The target is a YbjN domain-containing protein from an unclassified Olsenella, possibly just one of its domains.

Target sequence: MTIKSSGATPLDGLTLGQGGTAFAPCDDDSSYAYYERAGAGCSVIYEQGDDHPYLRFSPNWMLPEGARDRRAWQRFVFGLEDDRALELRVDFSDGEVRYFYSGTPLEELDDIERSIDEGVEFVTSLYPDVVRFVGEQLAPA

Starting nanobody, numbered sequentially along the chain: QVQLVESGGGLVQAGGSLRLSCAASGFTFPIPYIAWYRQAPGKEREWVAAILPAFNEIKYADSVKGRFTISRDNAKNTVYLQMNSLKPEDTAVYYCYVISRGGYWGQGTQVTVSA

Every structure and binding outcome here comes from computational prediction, not measurement.

## Variant 1: positions 59 and 99

Problem: Assess whether mutating the binder's lysine 59 to arginine and isoleucine 99 to tyrosine is likely to gain or lose affinity.

Solution: It is likely to lose affinity. The CDR2 mutation keeps a positive charge, while the CDR3 mutation adds an aromatic ring. Neither design has a reliable modelled position on the target, so contacts cannot explain the loss. The starting design remains the running best.

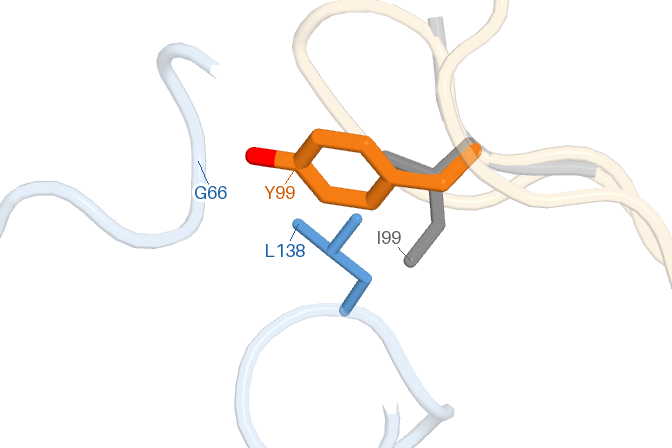
Isoleucine 99 to tyrosine near target Gly66 and Leu138, with the old binder overlaid on the new pose, the old side chain gray, the new one orange and target residues blue. In every panel, a dashed line is a polar contact in that particular model; the discussion ignores those that don't recur across predictions.

## Variant 2: position 99

Problem: Is isoleucine 99 to leucine, in the binder's CDR3, likely to harm binding?

Solution: Yes, it is likely harmful. Leucine keeps the size and hydrophobicity but branches farther from the backbone. The placement stays uncertain, leaving the cause unknown, and Ile99 is retained.

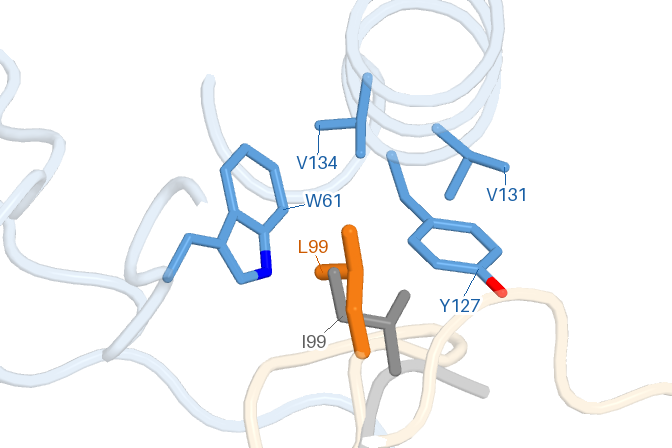
Isoleucine 99 to leucine near target Trp61, Tyr127, Val131 and Val134, with the old binder overlaid on the new pose.

## Variant 3: positions 32 and 55

Problem: Should we worry about mutating the binder's proline 32 to isoleucine and phenylalanine 55 to tyrosine?

Solution: Yes, binding is predicted to worsen. The first mutation frees the CDR1 backbone from proline's ring, and the second adds a hydroxyl in CDR2. No dependable interface emerges to assign the blame, and both are dropped.

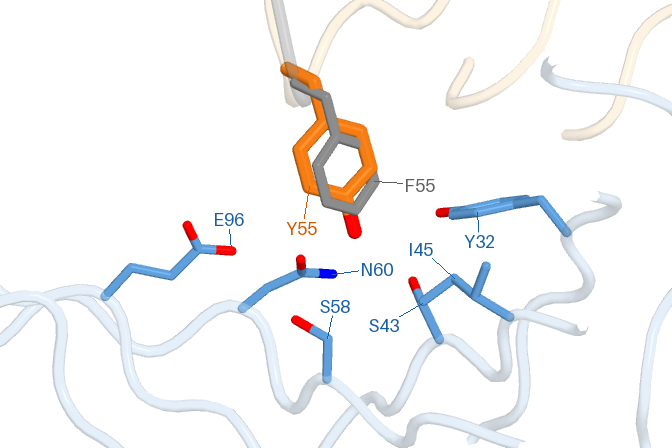
Phenylalanine 55 to tyrosine near target Tyr32, Ser43, Ile45 and Ser58, with the old binder overlaid on the new pose.

## Variant 4: position 33

Problem: Is the binder likely to gain or lose affinity from tyrosine 33 to lysine?

Solution: A loss is likely. A flat aromatic side chain in CDR1 becomes flexible and positively charged, and the binder still finds no definite site. The mutation is discarded.

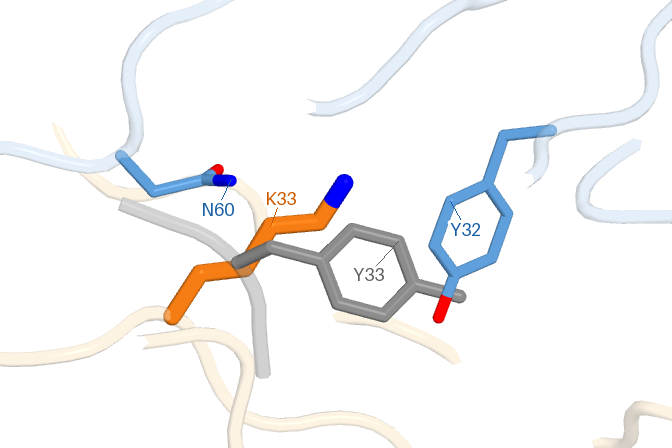
Tyrosine 33 to lysine near target Tyr32 and Asn60, with the old binder overlaid on the new pose.

## Variant 5: position 52

Problem: Is leucine 52 to tryptophan, in the binder's CDR2, likely to be harmful?

Solution: Yes, harm is expected. Tryptophan offers more hydrophobic surface but needs much more room. Without a trustworthy complex, crowding is only a guess. Leu52 stays.

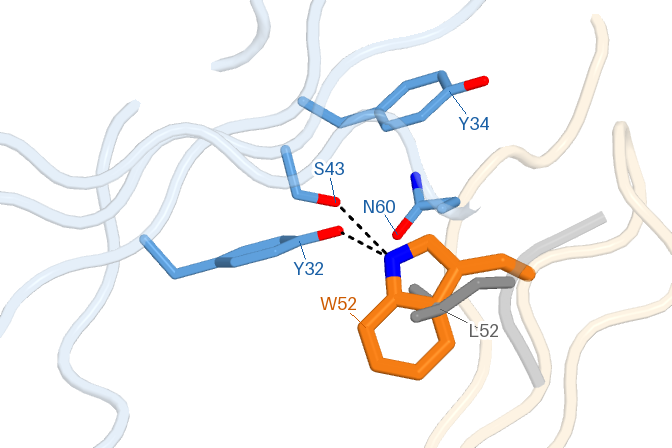
Leucine 52 to tryptophan near target Tyr32, Tyr34, Ser43 and Asn60, with the old binder overlaid on the new pose.

## Variant 6: position 55

Problem: Might the binder's phenylalanine 55 to tyrosine, on its own, spoil binding?

Solution: Yes, predicted binding worsens. This isolates one mutation from variant 3 and shows that the added hydroxyl is unfavorable in the starting design, although the docking is too uncertain to say why. Phe55 stays.

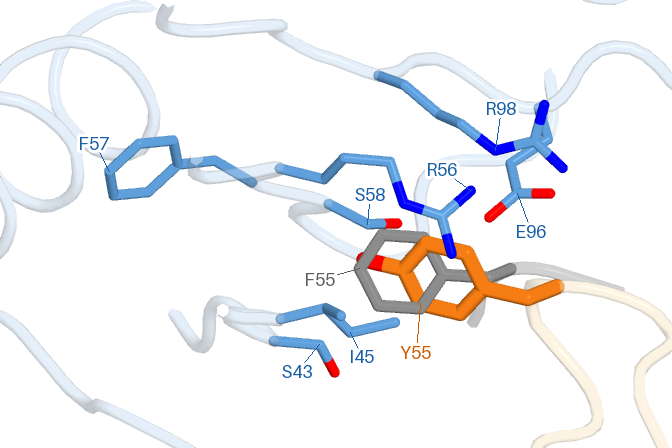
Phenylalanine 55 to tyrosine near target Ser43, Ile45, Arg56, Phe57 and Ser58.

## Variant 7: positions 33 and 55

Problem: Assess the effect on affinity of mutating the binder's tyrosine 33 to valine and phenylalanine 55 to threonine.

Solution: Affinity is likely to fall. Two aromatic rings give way to short, branched side chains with less surface to bury. The binding site remains unresolved, and neither mutation is kept.

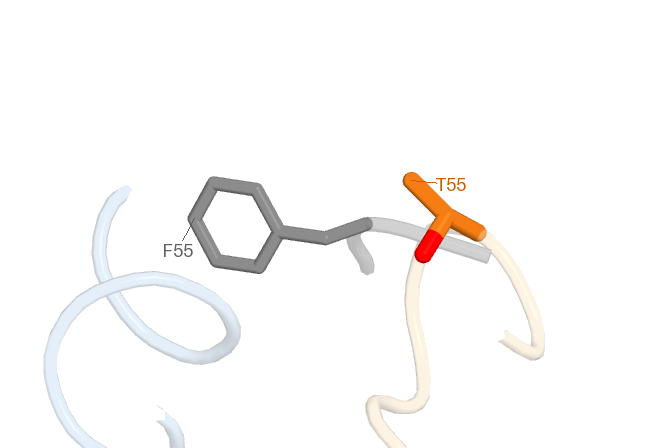
Phenylalanine 55 to threonine, with the old binder overlaid on the new pose and no target residue close enough to draw.

## Variant 8: positions 55 and 56

Problem: Are phenylalanine 55 to arginine and asparagine 56 to serine likely to harm the binder?

Solution: Yes, they are likely harmful together. CDR2 exchanges a hydrophobic ring for a charge and shortens the neighboring polar side chain. There are no credible contacts to separate the effects, and both are set aside.

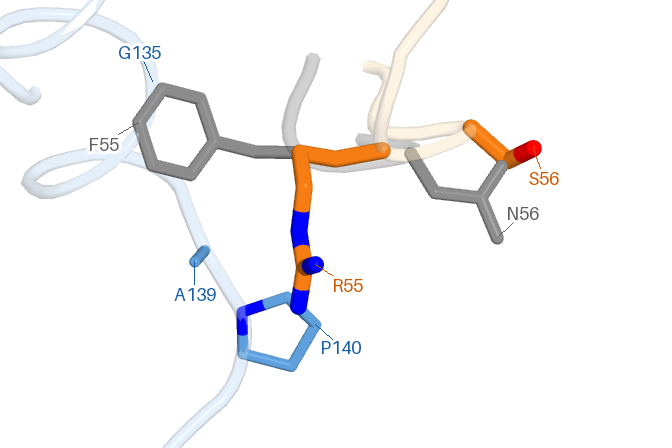
Phenylalanine 55 to arginine and asparagine 56 to serine near target Gly135, Ala139 and Pro140, with the old binder overlaid on the new pose.

## Variant 9: positions 33 and 56

Problem: Is there reason to worry about the binder's tyrosine 33 to tryptophan with asparagine 56 to tyrosine?

Solution: Yes, binding is predicted to weaken. Extra aromatic bulk in CDR1 and CDR2 fails to settle the binder on any one surface, so the cause is unclear. The starting design is still the running best.

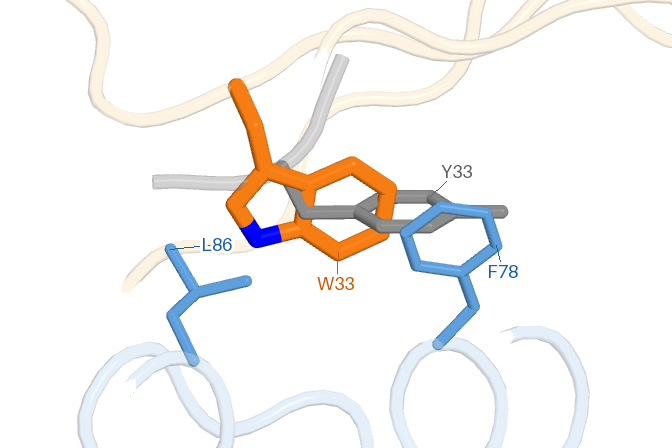
Tyrosine 33 to tryptophan near target Phe78 and Leu86, with the old binder overlaid on the new pose.

## Variant 10: position 33

Problem: Assess whether the binder's tyrosine 33 to phenylalanine is likely to gain or lose affinity.

Solution: It is likely to gain a great deal. The binder now docks convincingly, with Phe33 resting against target Cys26 and Tyr32, both on strands. Only a hydroxyl has been removed, which suggests that this patch suits a nonpolar ring and lacks either room or a partner for the hydroxyl. This variant becomes the running best.

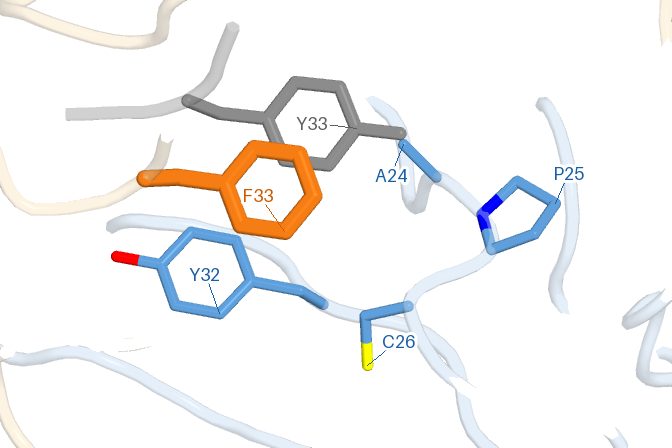
Tyrosine 33 to phenylalanine near target Ala24, Pro25, Cys26 and Tyr32.

## Variant 11: position 33

Problem: Is the binder's phenylalanine 33 to serine likely to harm binding?

Solution: Yes, it is likely very harmful. Phe33 covers target Cys26 and Tyr32, whereas with serine the whole complex becomes uncertain. A small polar side chain presumably cannot replace that hydrophobic contact. Phe33 stays.

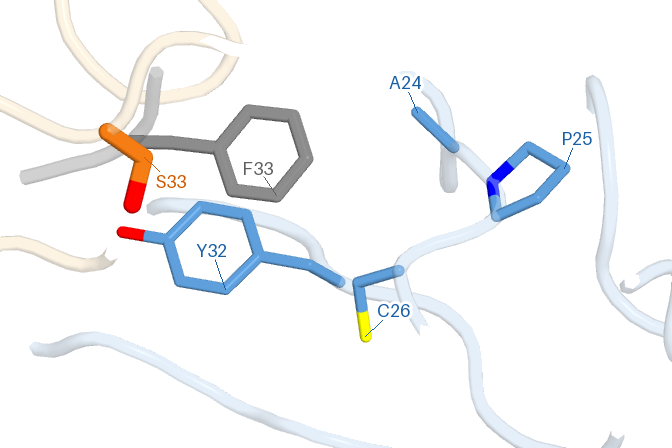
Phenylalanine 33 to serine near target Ala24, Pro25, Cys26 and Tyr32, with the variant overlaid on the earlier pose.

## Variant 12: positions 30 and 56

Problem: Should we worry about the binder's proline 30 to threonine with asparagine 56 to glutamine?

Solution: Yes, binding is predicted to worsen. In CDR1, Pro30 lies against target Met62, while Thr30 makes no lasting contact. In CDR2, Asn56 only grazes target Asp91 and Arg98, while the longer Gln56 hydrogen-bonds to target Asp94. Binder Ala54 also loses its backbone hydrogen bond to target Arg98. The new bond apparently does not offset the other changes, but neither mutation can be blamed alone. Both are dropped.

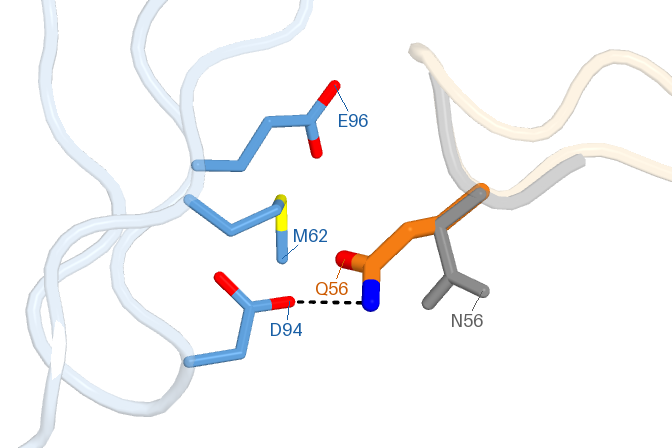
Asparagine 56 to glutamine near target Met62, Asp94 and Glu96, with the old binder overlaid on the new pose.

## Variant 13: positions 33 and 99

Problem: Is affinity likely to rise or fall with the binder's phenylalanine 33 to valine and isoleucine 99 to glutamate?

Solution: It is likely to fall sharply. Phe33 sits against target Cys26 and Tyr32, and Ile99 against target Tyr32 and Tyr34. After the mutations, the binder has no clear placement. Valine may be too short, and glutamate may bring a charge where a hydrophobic group fits better. Either could be enough, and neither is kept.

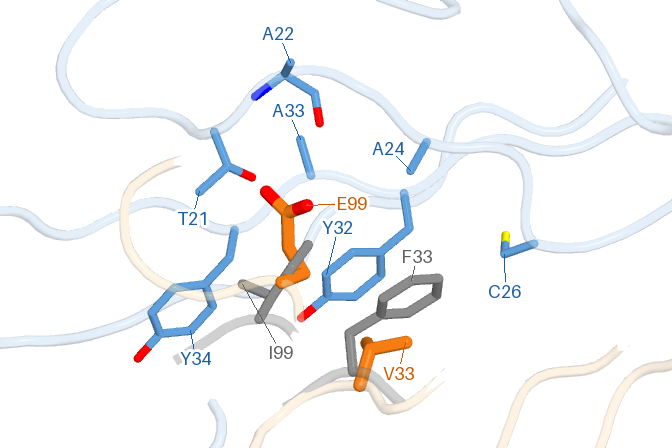
Phenylalanine 33 to valine and isoleucine 99 to glutamate near target Cys26, Tyr32 and Tyr34, with the variant overlaid on the earlier pose.

## Variant 14: positions 32 and 99

Problem: Are the binder's proline 32 to isoleucine and isoleucine 99 to tyrosine likely to be harmful?

Solution: Yes, severe harm is predicted. Pro32 makes a backbone hydrogen bond to target Tyr32 and leans on target Tyr34, and Ile99 touches both tyrosines. The variant no longer docks reliably. Two larger side chains may crowd the same pair of rings, though their separate effects are unknown. The running best is unchanged.

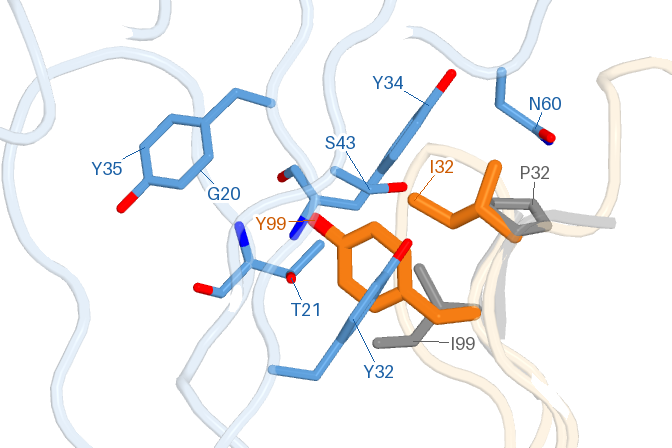
Proline 32 to isoleucine and isoleucine 99 to tyrosine near target Thr21, Tyr32 and Tyr34, with the variant overlaid on the earlier pose.

## Variant 15: positions 55 and 56

Problem: Could the binder's phenylalanine 55 to glutamine with asparagine 56 to arginine wreck binding?

Solution: Yes, binding is predicted to worsen greatly. Phe55 nestles among target Ser43, Ile45, Arg56, Phe57, Ser58 and Phe100, while Asn56 merely brushes target Asp91 and Arg98. The variant has no well-defined interface. Losing the broadly engaged ring is the more plausible cause, but the pairing leaves that unproven. Both mutations are discarded.

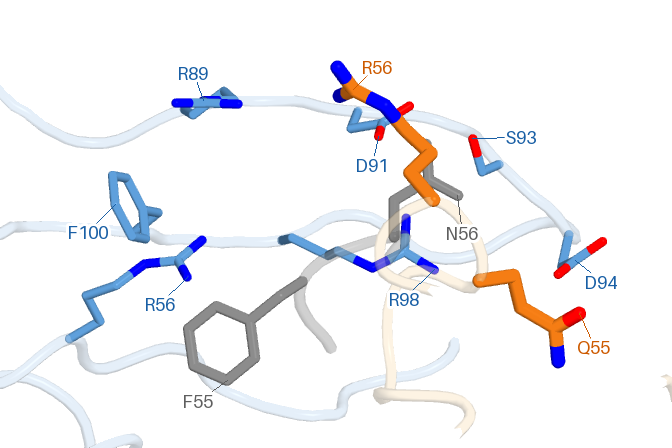
Phenylalanine 55 to glutamine and asparagine 56 to arginine near target Arg56, Asp91, Asp94, Arg98 and Phe100, with the variant overlaid on the earlier pose.

## Variant 16: positions 32 and 56

Problem: Assess whether the binder's proline 32 to histidine with asparagine 56 to arginine is likely to gain or lose affinity.

Solution: It is likely to gain affinity. His32 preserves proline's backbone hydrogen bond to target Tyr32 and its contact with target Tyr34, and adds a hydrogen bond to that Tyr34. Binder Arg56 replaces asparagine's glancing contacts with a salt bridge to target Asp94 and packing against target Glu96. Its long, positive side chain seems well matched to this acidic patch.

Binder Pro30 loses target Met62, and binder Ala54 loses its backbone bond to target Arg98. Both losses also occur in variant 12, so neither contact appears essential. The two mutations share the credit and pass into the new running best.

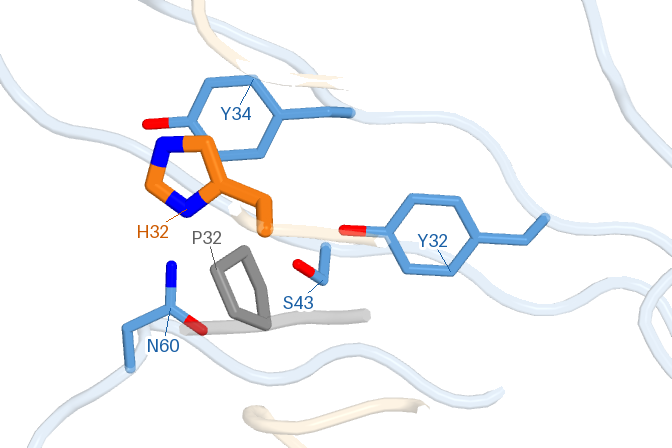
Proline 32 to histidine near target Tyr32, Tyr34, Ser43 and Asn60.

## Variant 17: position 102

Problem: Is glycine 102 to aspartate, in the binder's CDR3, likely to harm binding?

Solution: No, it is likely neutral. Both residues only skim target Thr21, so the new charge probably has little to interact with. Binder Trp47 loses contact with target Asp28, at no evident cost. With no clear gain, Gly102 stays.

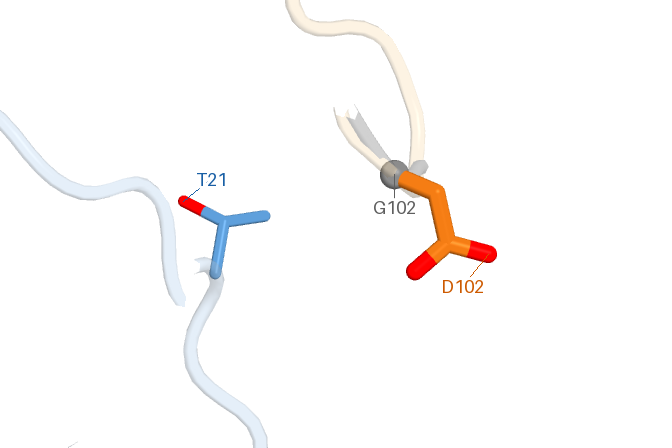
Glycine 102 to aspartate near target Thr21.

## Variant 18: positions 32 and 33

Problem: Should we worry about the binder's histidine 32 to proline with phenylalanine 33 to methionine?

Solution: Yes, binding is predicted to become far worse. His32 hydrogen-bonds to target Tyr32 and Tyr34, and Phe33 lies against target Ala24, Cys26 and Tyr32. With both replaced, the placement is uncertain again. Pro32 allows docking in variant 10, which casts suspicion on methionine, hydrophobic but lacking a flat, rigid ring. That earlier design has asparagine at 56, however, so the comparison is imperfect. Neither mutation is kept.

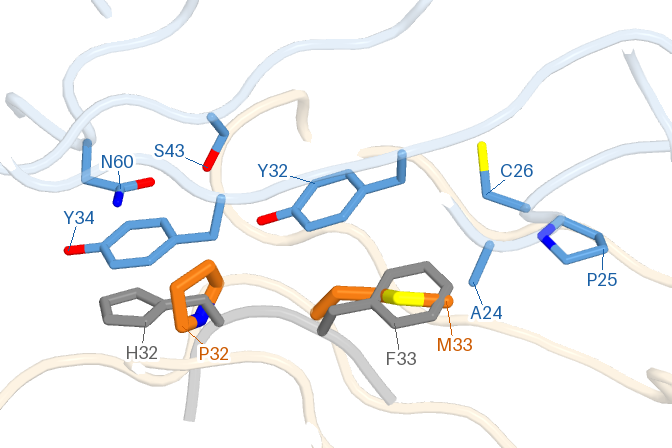
Histidine 32 to proline and phenylalanine 33 to methionine near target Ala24, Cys26, Tyr32 and Tyr34, with the variant overlaid on the earlier pose.

## The final design

Variant 16 is the best overall, with predicted binding far better than the starting design's. It carries proline 32 to histidine, tyrosine 33 to phenylalanine and asparagine 56 to arginine.

Final sequence: QVQLVESGGGLVQAGGSLRLSCAASGFTFPIHFIAWYRQAPGKEREWVAAILPAFREIKYADSVKGRFTISRDNAKNTVYLQMNSLKPEDTAVYYCYVISRGGYWGQGTQVTVSA

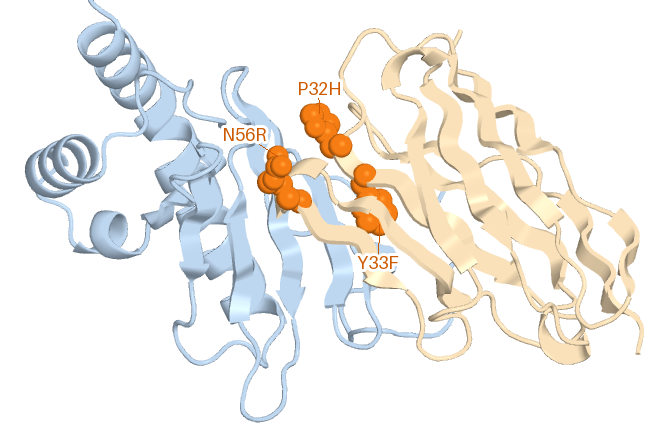
The whole final complex, with the target pale blue, the binder pale orange and side chains that differ from the start as orange spheres.

## What this target wants

The predictions favor hydrophobic coverage of the target's strands around Cys26, Tyr32, Tyr34 and Ile45. The clearest preference is phenylalanine at binder position 33, where both tyrosine and serine fare far worse. Binder Phe55 covers target Tyr32, Ser43, Ile45 and residues 56 to 58, with binder Leu52 and Ile99 adding aliphatic contacts. In the framework, binder Tyr37 and Trp47 meet the target around Pro25, though neither is tested by mutation.

Around this core, the predictions favor complementary polar groups. Binder His32 hydrogen-bonds to target Tyr34 and binder Arg56 pairs with target Asp94, a benefit shown only for the two together. Further modelled salt bridges join binder Glu57 to target Arg56, binder Lys59 to target Asp27, and binder Arg101 to target Glu36. Binder Asp62 sits near the like-charged target Asp28, an untested possible weakness.

The predictions argue against replacing binder Phe33, Leu52, Phe55 or Ile99. Every variant that does so loses ground, whether the replacement is smaller, larger or more polar, although many involve paired mutations or an uncertain complex. Binder position 102 appears tolerant, with aspartate offering no predicted advantage over glycine.